# Substitutions in a minibinder against an LprI-like domain

The target was a lysozyme inhibitor LprI-like N-terminal domain-containing protein from Alphaproteobacteria: MIWRTIILALLPATAFAQEMQVDRQQVLECFRAAPLDAAPPACIGDAAAACQRLPGGETTLGAAECLNAEAGVWDDVLNAEYRDAMARICDHGGAALAEQLRDAQRVWIAFRDTECGLRDGIWAGGTIRVIIAGNRVLRETTERALELRDLGRIE

The starting design was a 66-residue minibinder: QDAEDEAIRPVVDEYLDALRRAVANGQPAKVRELYESFMIQFGSQAREGSPAVNRFLDAYREAVRR

In silico complex, binder last:
Amino acid sequence: MIWRTIILALLPATAFAQEMQVDRQQVLECFRAAPLDAAPPACIGDAAAACQRLPGGETTLGAAECLNAEAGVWDDVLNAEYRDAMARICDHGGAALAEQLRDAQRVWIAFRDTECGLRDGIWAGGTIRVIIAGNRVLRETTERALELRDLGRIE
Amino acid sequence: QDAEDEAIRPVVDEYLDALRRAVANGQPAKVRELYESFMIQFGSQAREGSPAVNRFLDAYREAVRR
Repeated sequence: MIWRTIILALLPATAFAQEMQVDRQQVLECFRAAPLDAAPPACIGDAAAACQRLPGGETTLGAAECLNAEAGVWDDVLNAEYRDAMARICDHGGAALAEQLRDAQRVWIAFRDTECGLRDGIWAGGTIRVIIAGNRVLRETTERALELRDLGRIE
Repeated sequence: QDAEDEAIRPVVDEYLDALRRAVANGQPAKVRELYESFMIQFGSQAREGSPAVNRFLDAYREAVRR
């Protein structure tokens, strides 16, 4: 029918929102340099910090946008590492073990969302709230991405 | 260095204001969460000895000494 072509074909609805951006390559270099079975590397957050030194990044909202932008790159890493971990776990232990990983990931997503909501409630009413939330999402996302990368690596 | 410290000063001041309120209200869980968040964001500058970052870290150390 014609209504699916009327409005959206002419305007990208979200392309005009200005948000802070991070150096994606800087994040990927941090990921590649992270040692196996080690604490998260100190370079986590460096792309967001560089973003926060740019115009607009010095405000509370801009600083939070920088954190969310880095977390977005880590989310891309997490999703790629999840796919690779699923393949490794399936090759190692078959479909039933891979289904356990899928279930664990669903529980992790639910945990992350619930924990972020709790932290958001603890900081309600303060302007620092959005920075705290951004740092929490960044921490949770990077830790899970690295865990998925390391999962099932016997050597 | 001085320009980098000036650029982050407003965010460091937000952290300091939140820390002072958490201390005044007797909220040690918030004090700890502020530190954790700050170190994610500014851990590299803390290792480099940034004066702006040290303003928060000095206040945090004083808050937890008590």

The site was mostly helical, combining the target's nonpolar W123, I128, I131 and I132 with polar and charged residues such as D46, Q52, R53, R119, N135 and R139. The binder's first helix lay against target R53, T60 and I128, and its second ran from target W123 past N135 to D46.

All structures and changes in binding described here were predicted, not measured. Every substitution was made in the binder, and each variant was compared with the reference, the best design up to that point.

## E4D and Q45A

Swapping in E4D and Q45A left predicted binding about the same. In the first helix, the shorter aspartate only grazed target R53, against which E4 had rested. In the second, alanine gave up Q45's faint contacts with target A49 and R53. These contacts apparently mattered little, and the starting design remained the reference.

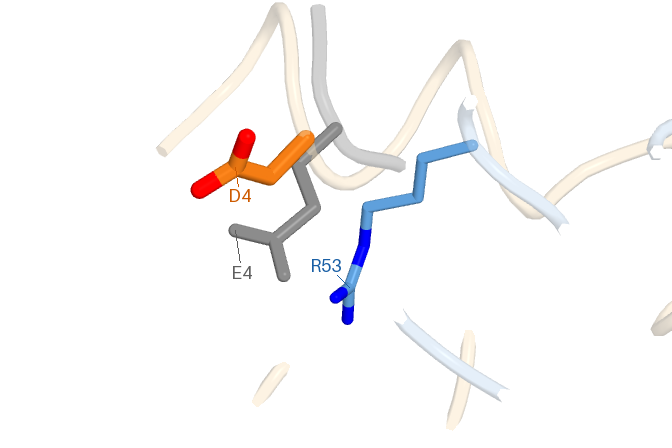
E4D beside target R53, with the old side chain gray, the new one orange and target residues blue. Only one of the repeated predictions is pictured each time, with dashes for its possible hydrogen bonds; a bond that most other predictions lack is treated as absent in the text.

## P10A

The computed outcome for P10A was a wash. Proline and alanine both just brushed E58, in a target loop. Alanine usually suits a helix better, but no advantage showed here, and it was not kept.

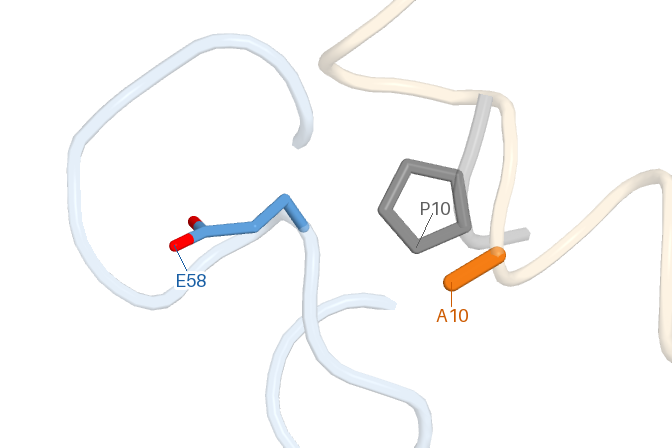
P10A beside target E58.

## S37D, I40F and R47P

The variant with S37D, I40F and R47P was predicted to bind much like the reference. On the second helix, D37 lost serine's hydrogen bonds to target N135 but lay against it and I132. F40 touched target L138 and R139, where isoleucine had touched N135 and R139, and P47 dropped a marginal contact with target A42. Gains and losses may have cancelled, and none of the three was retained.

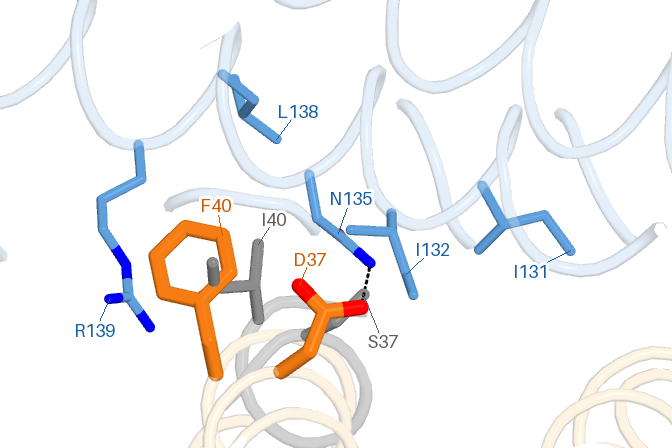
I40F and S37D among target I132, N135, L138 and R139.

## E14V and F42Y

With E14V and F42Y, the design behaved in the model as an improved binder. Valine traded glutamate's hydrogen bonds to target T60 and T127 for nonpolar contact with I128. Tyrosine, with its added hydroxyl, hydrogen-bonded to target Q52, which phenylalanine had hardly reached. Either could explain the gain, and both entered the new reference.

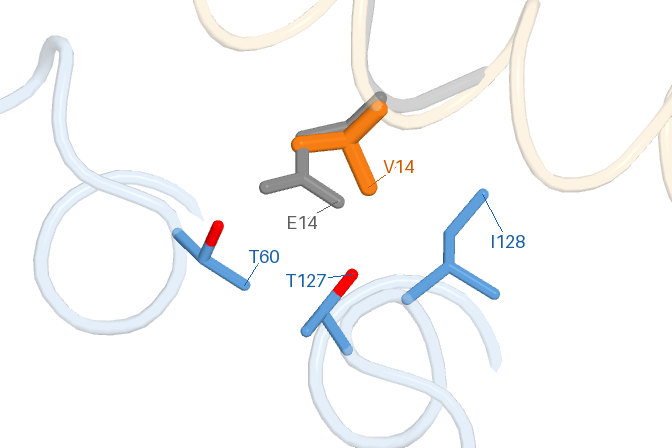
E14V near target T60, T127 and I128.

## K30T

The K30T variant's affinity was estimated to be lower than the reference's. Lysine, on the second helix, had rested against target I122 and W123 and hydrogen-bonded to the I122 backbone. Threonine kept only the W123 contact, probably because it was too short to reach further. K30 stayed.

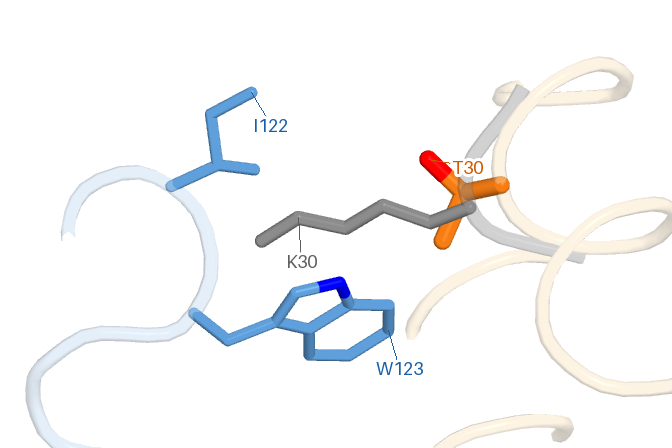
K30T beside target I122 and W123.

## A7H and I40Q

Placing A7H and I40Q in the reference left predicted binding where it was. H7 kept alanine's contact with target R53, reached E58, and hydrogen-bonded to the backbone of Q52 and R53. Q40 bonded to the target's N135 backbone but lost isoleucine's contact with L138. Polar groups must shed water to form such bonds, which may explain the lack of benefit. Neither was kept.

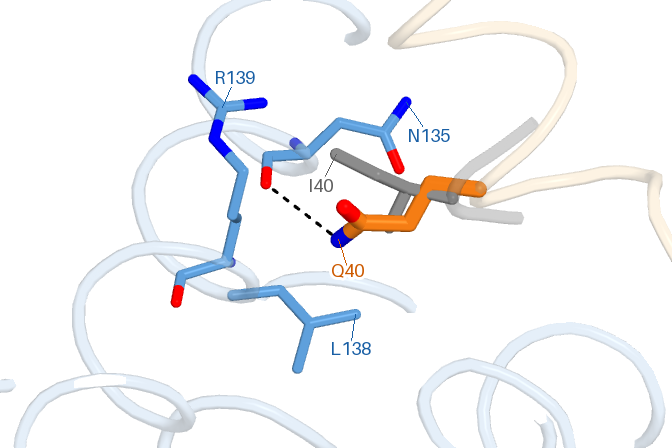
I40Q near target N135, L138 and R139.

## K30F, E33W and R47Y

Introducing K30F, E33W and R47Y made a far weaker predicted binder, and the set was discarded. No reliable complex emerged, so the new contacts were unknown. The aromatic rings could not have reproduced K30's bond to target I122 or E33's salt bridge with target R119, whereas R47 had had little contact to lose. The individual effects could not be separated.

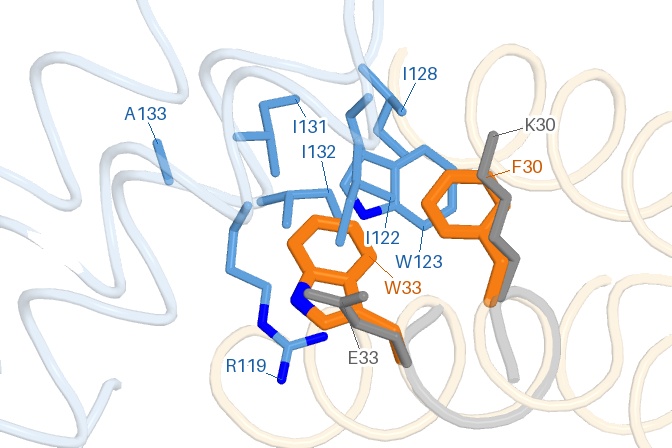
K30F and E33W laid onto the earlier design's pose, near target R119, I122, W123 and I132.

## V14A, K30R and S44N

The predicted outcome for V14A, K30R and S44N was a loss, with the binder's placement uncertain. Alanine offered less surface than valine for target I128. Arginine kept lysine's charge but changed the shape of the group facing target I122, and asparagine replaced the hydroxyl bonded to target D46. Any of these might have contributed, and none was carried forward.

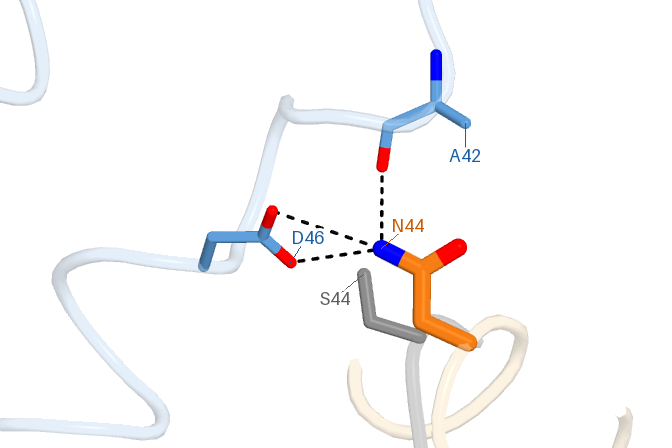
S44N near target A42 and D46.

## I8L

The I8L variant was predicted to bind far better than the reference. Isoleucine, in the first helix, had leaned on target R53, and leucine lay against Q52 as well. Binder V11 also gained contact with target A63, although binder S37 and Q41 each lost a hydrogen bond to target N135. Leucine branches further from the backbone and favors helices, so it may have seated this helix more snugly. This variant became the reference.

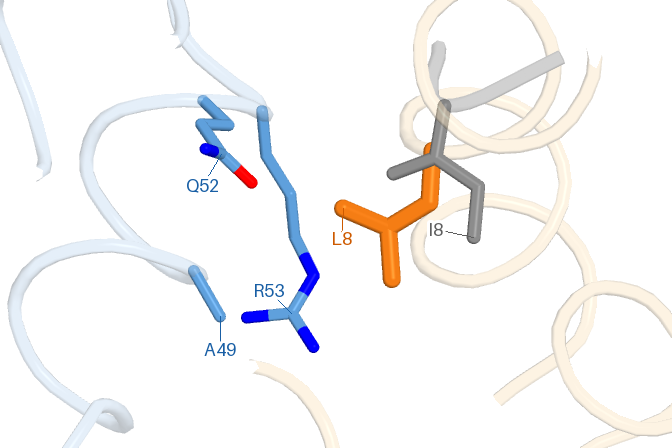
I8L beside target A49, Q52 and R53.

## E33K

E33K behaved in the model as a severely compromised binder, with no dependable pose. Glutamate had formed a salt bridge with target R119 and a hydrogen bond with W123. Lysine presumably brought a positive charge toward the target's arginines, replacing attraction with repulsion. E33 was retained.

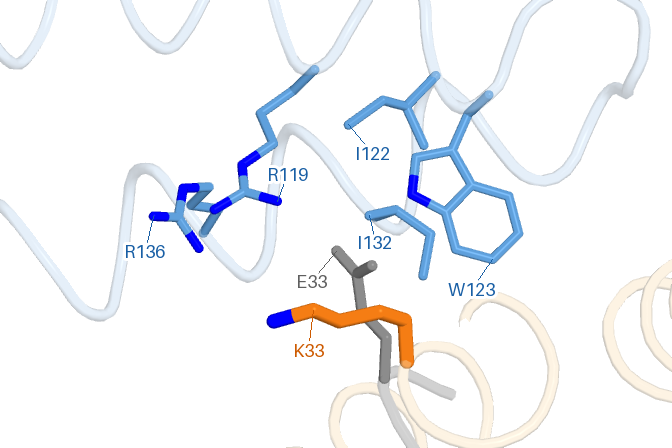
E33K near target R119, W123 and R136.

## R21Y, E33R and S37T

With R21Y, E33R and S37T, affinity was estimated to be far below the reference's, and the complex could not be modelled with confidence. R21 had only skimmed target T127, and threonine preserved the hydroxyl that S37 had offered target N135. Given the E33K result, charge reversal was the likeliest cause, though it was not isolated here. The reference stood.

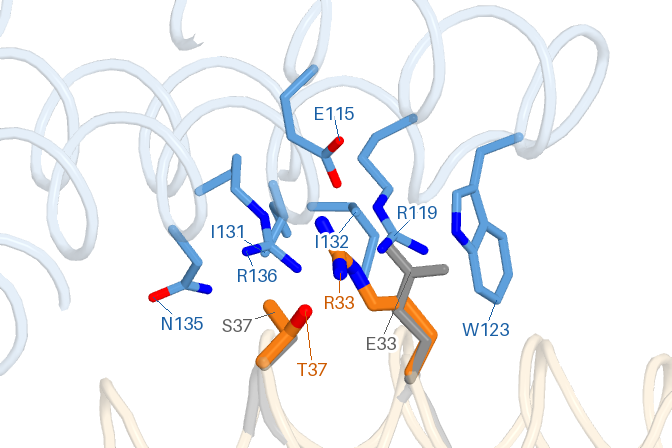
E33R and S37T laid onto the earlier design's pose, near target R119, W123, N135 and R136.

## S44T

S44T did not appreciably shift predicted binding. Like serine, threonine hydrogen-bonded to target D46 and the backbone of target A42, and it added some close contact with D46. The shared hydroxyl seemed sufficient, and serine stayed.

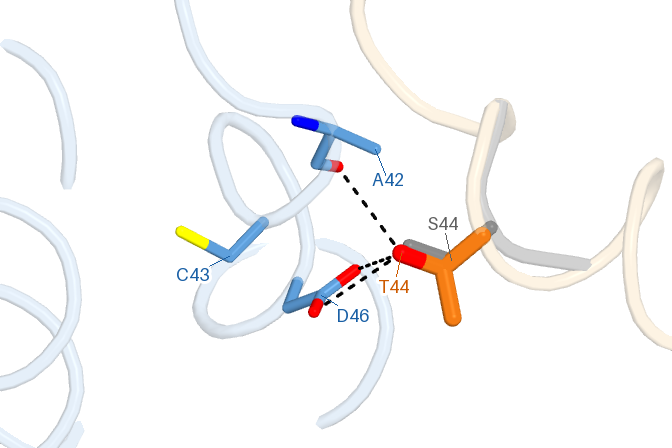
S44T beside target A42 and D46.

## A7P

Swapping in A7P gave a design expected to bind like the reference. Both residues rested against target R53. Proline often disrupts helices, but may have been tolerated this near the start of the chain. It was not adopted.

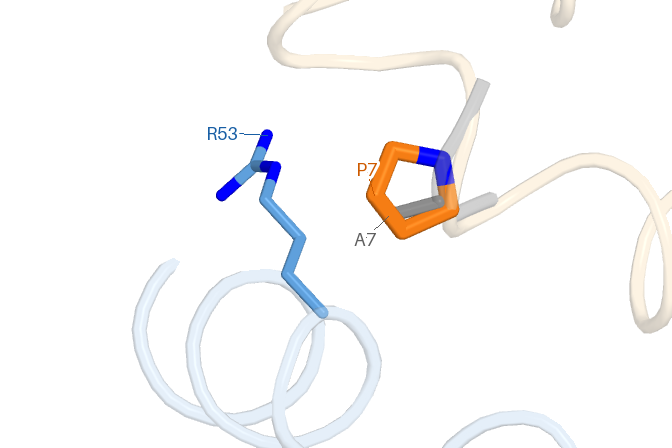
A7P beside target R53.

## K30F and Q41H

The computed outcome for K30F and Q41H was a large loss, without a trustworthy pose. Q41 had hydrogen-bonded to target Q52 and touched L67, an arrangement that a rigid histidine ring might not match. Phenylalanine again removed K30's means of bonding to target I122. Neither substitution was tested alone, and both were dropped.

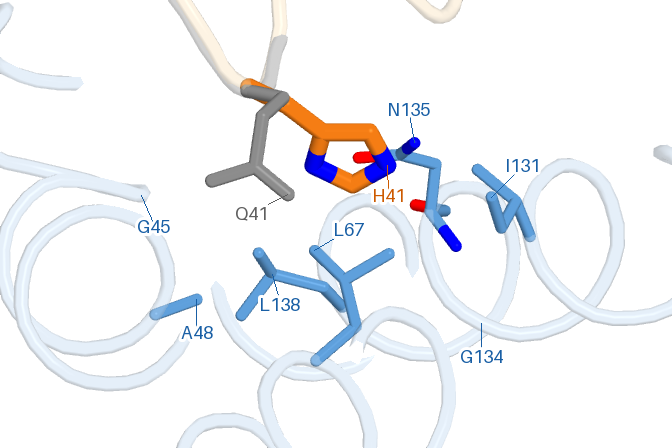
Q41H laid onto the earlier design's pose, near target A48, L67, I131 and N135.

## V14L, S37F and I40L

The variant with V14L, S37F and I40L was predicted to bind better. L14 contacted target T60, where valine had contacted I128. F37 gave up serine's hydrogen bond to target N135 and spread across I132, N135, R136 and R139. L40 added target I44 and L138 to isoleucine's contacts with N135 and R139. Meanwhile, binder E33 switched its salt bridge from target R119 to R136. Broader nonpolar coverage plausibly drove the gain, and all three passed into the new reference.

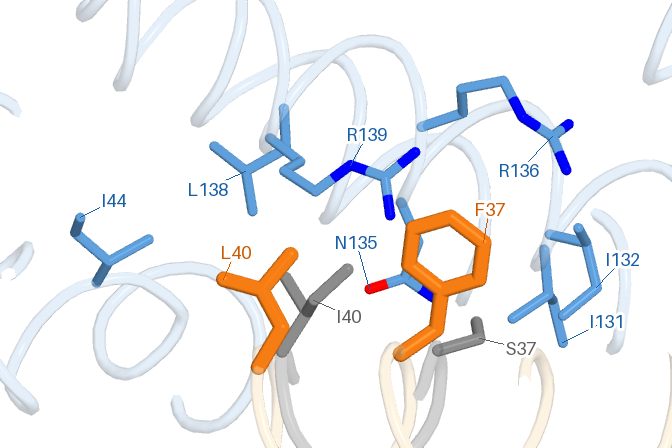
I40L and S37F among target I44, I132, N135, R136, L138 and R139.

## P10R and S44D

The variant with P10R and S44D behaved as a much poorer binder in the prediction. R10 added a salt bridge to proline's contact with target E58. D44, however, lost serine's hydrogen bonds and put a negative charge beside target D46. Repulsion was a likely cause, but binder L8, V11 and L14 also lost contacts, so R10 could not be cleared. Neither was kept.

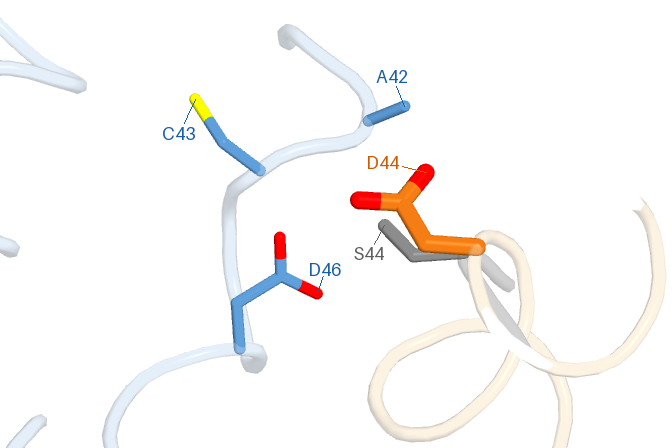
S44D beside target A42 and D46.

## F37H

The F37H variant's affinity was estimated to be far lower than the reference's. Histidine still touched target I132, N135 and R136 but no longer reached R139. Its smaller, more polar ring probably covered the target's isoleucine and arginine side chains less well. F37 stayed.

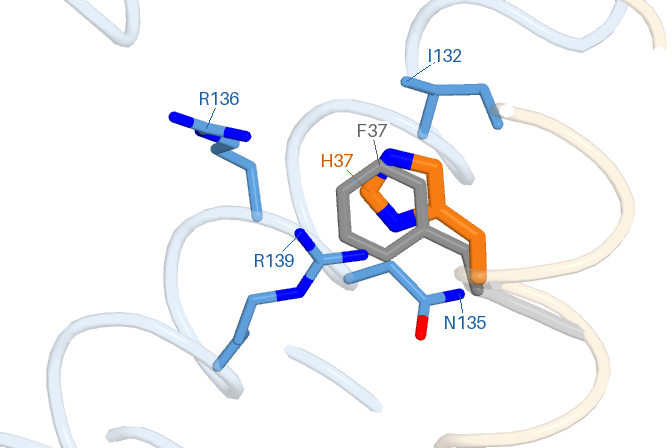
F37H among target I132, N135, R136 and R139.

## The resulting design

The best design carried I8L, E14L, S37F, I40L and F42Y. It had a confidently modelled interface and was predicted to bind far better than the starting design.

Its sequence was: QDAEDEALRPVVDLYLDALRRAVANGQPAKVRELYEFFMLQYGSQAREGSPAVNRFLDAYREAVRR

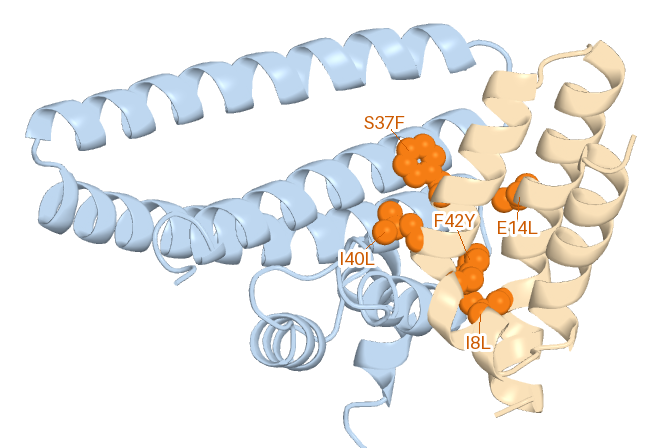
The final complex, with the target pale blue, the binder pale orange and side chains that differ from the start as orange spheres.

## What this target wants from a binder

On the binder's first helix, the predictions favored leucine at position 8, against target A49, Q52 and R53. The unchanged V11, Y15 and A18 extended the contact surface to target A63, I128 and I131. An aliphatic residue at 14 was also favored, though only ever alongside other substitutions.

On the second helix, they favored phenylalanine at 37 across target I132, N135, R136 and R139, and glutamate at 33 near the target's arginines. A long lysine suited position 30 beside target W123, and a small hydroxyl-bearing residue suited 44 beside target D46. Binder L40 against target I44 and L138, and binder Q41 and Y42 bonded to target Q52, belonged to the favored design but were not tested singly.

The predictions argued against positive charge at 33, threonine at 30 and histidine at 37, and less directly against an aromatic ring at 30 or negative charge at 44. The tested changes at 4, 7, 45 and 47 brought no predicted benefit, and neither did those at 10. Overall, the predictions favored well-fitted nonpolar contact with compatible charges around it, while an extra hydrogen bond or salt bridge did not guarantee a gain.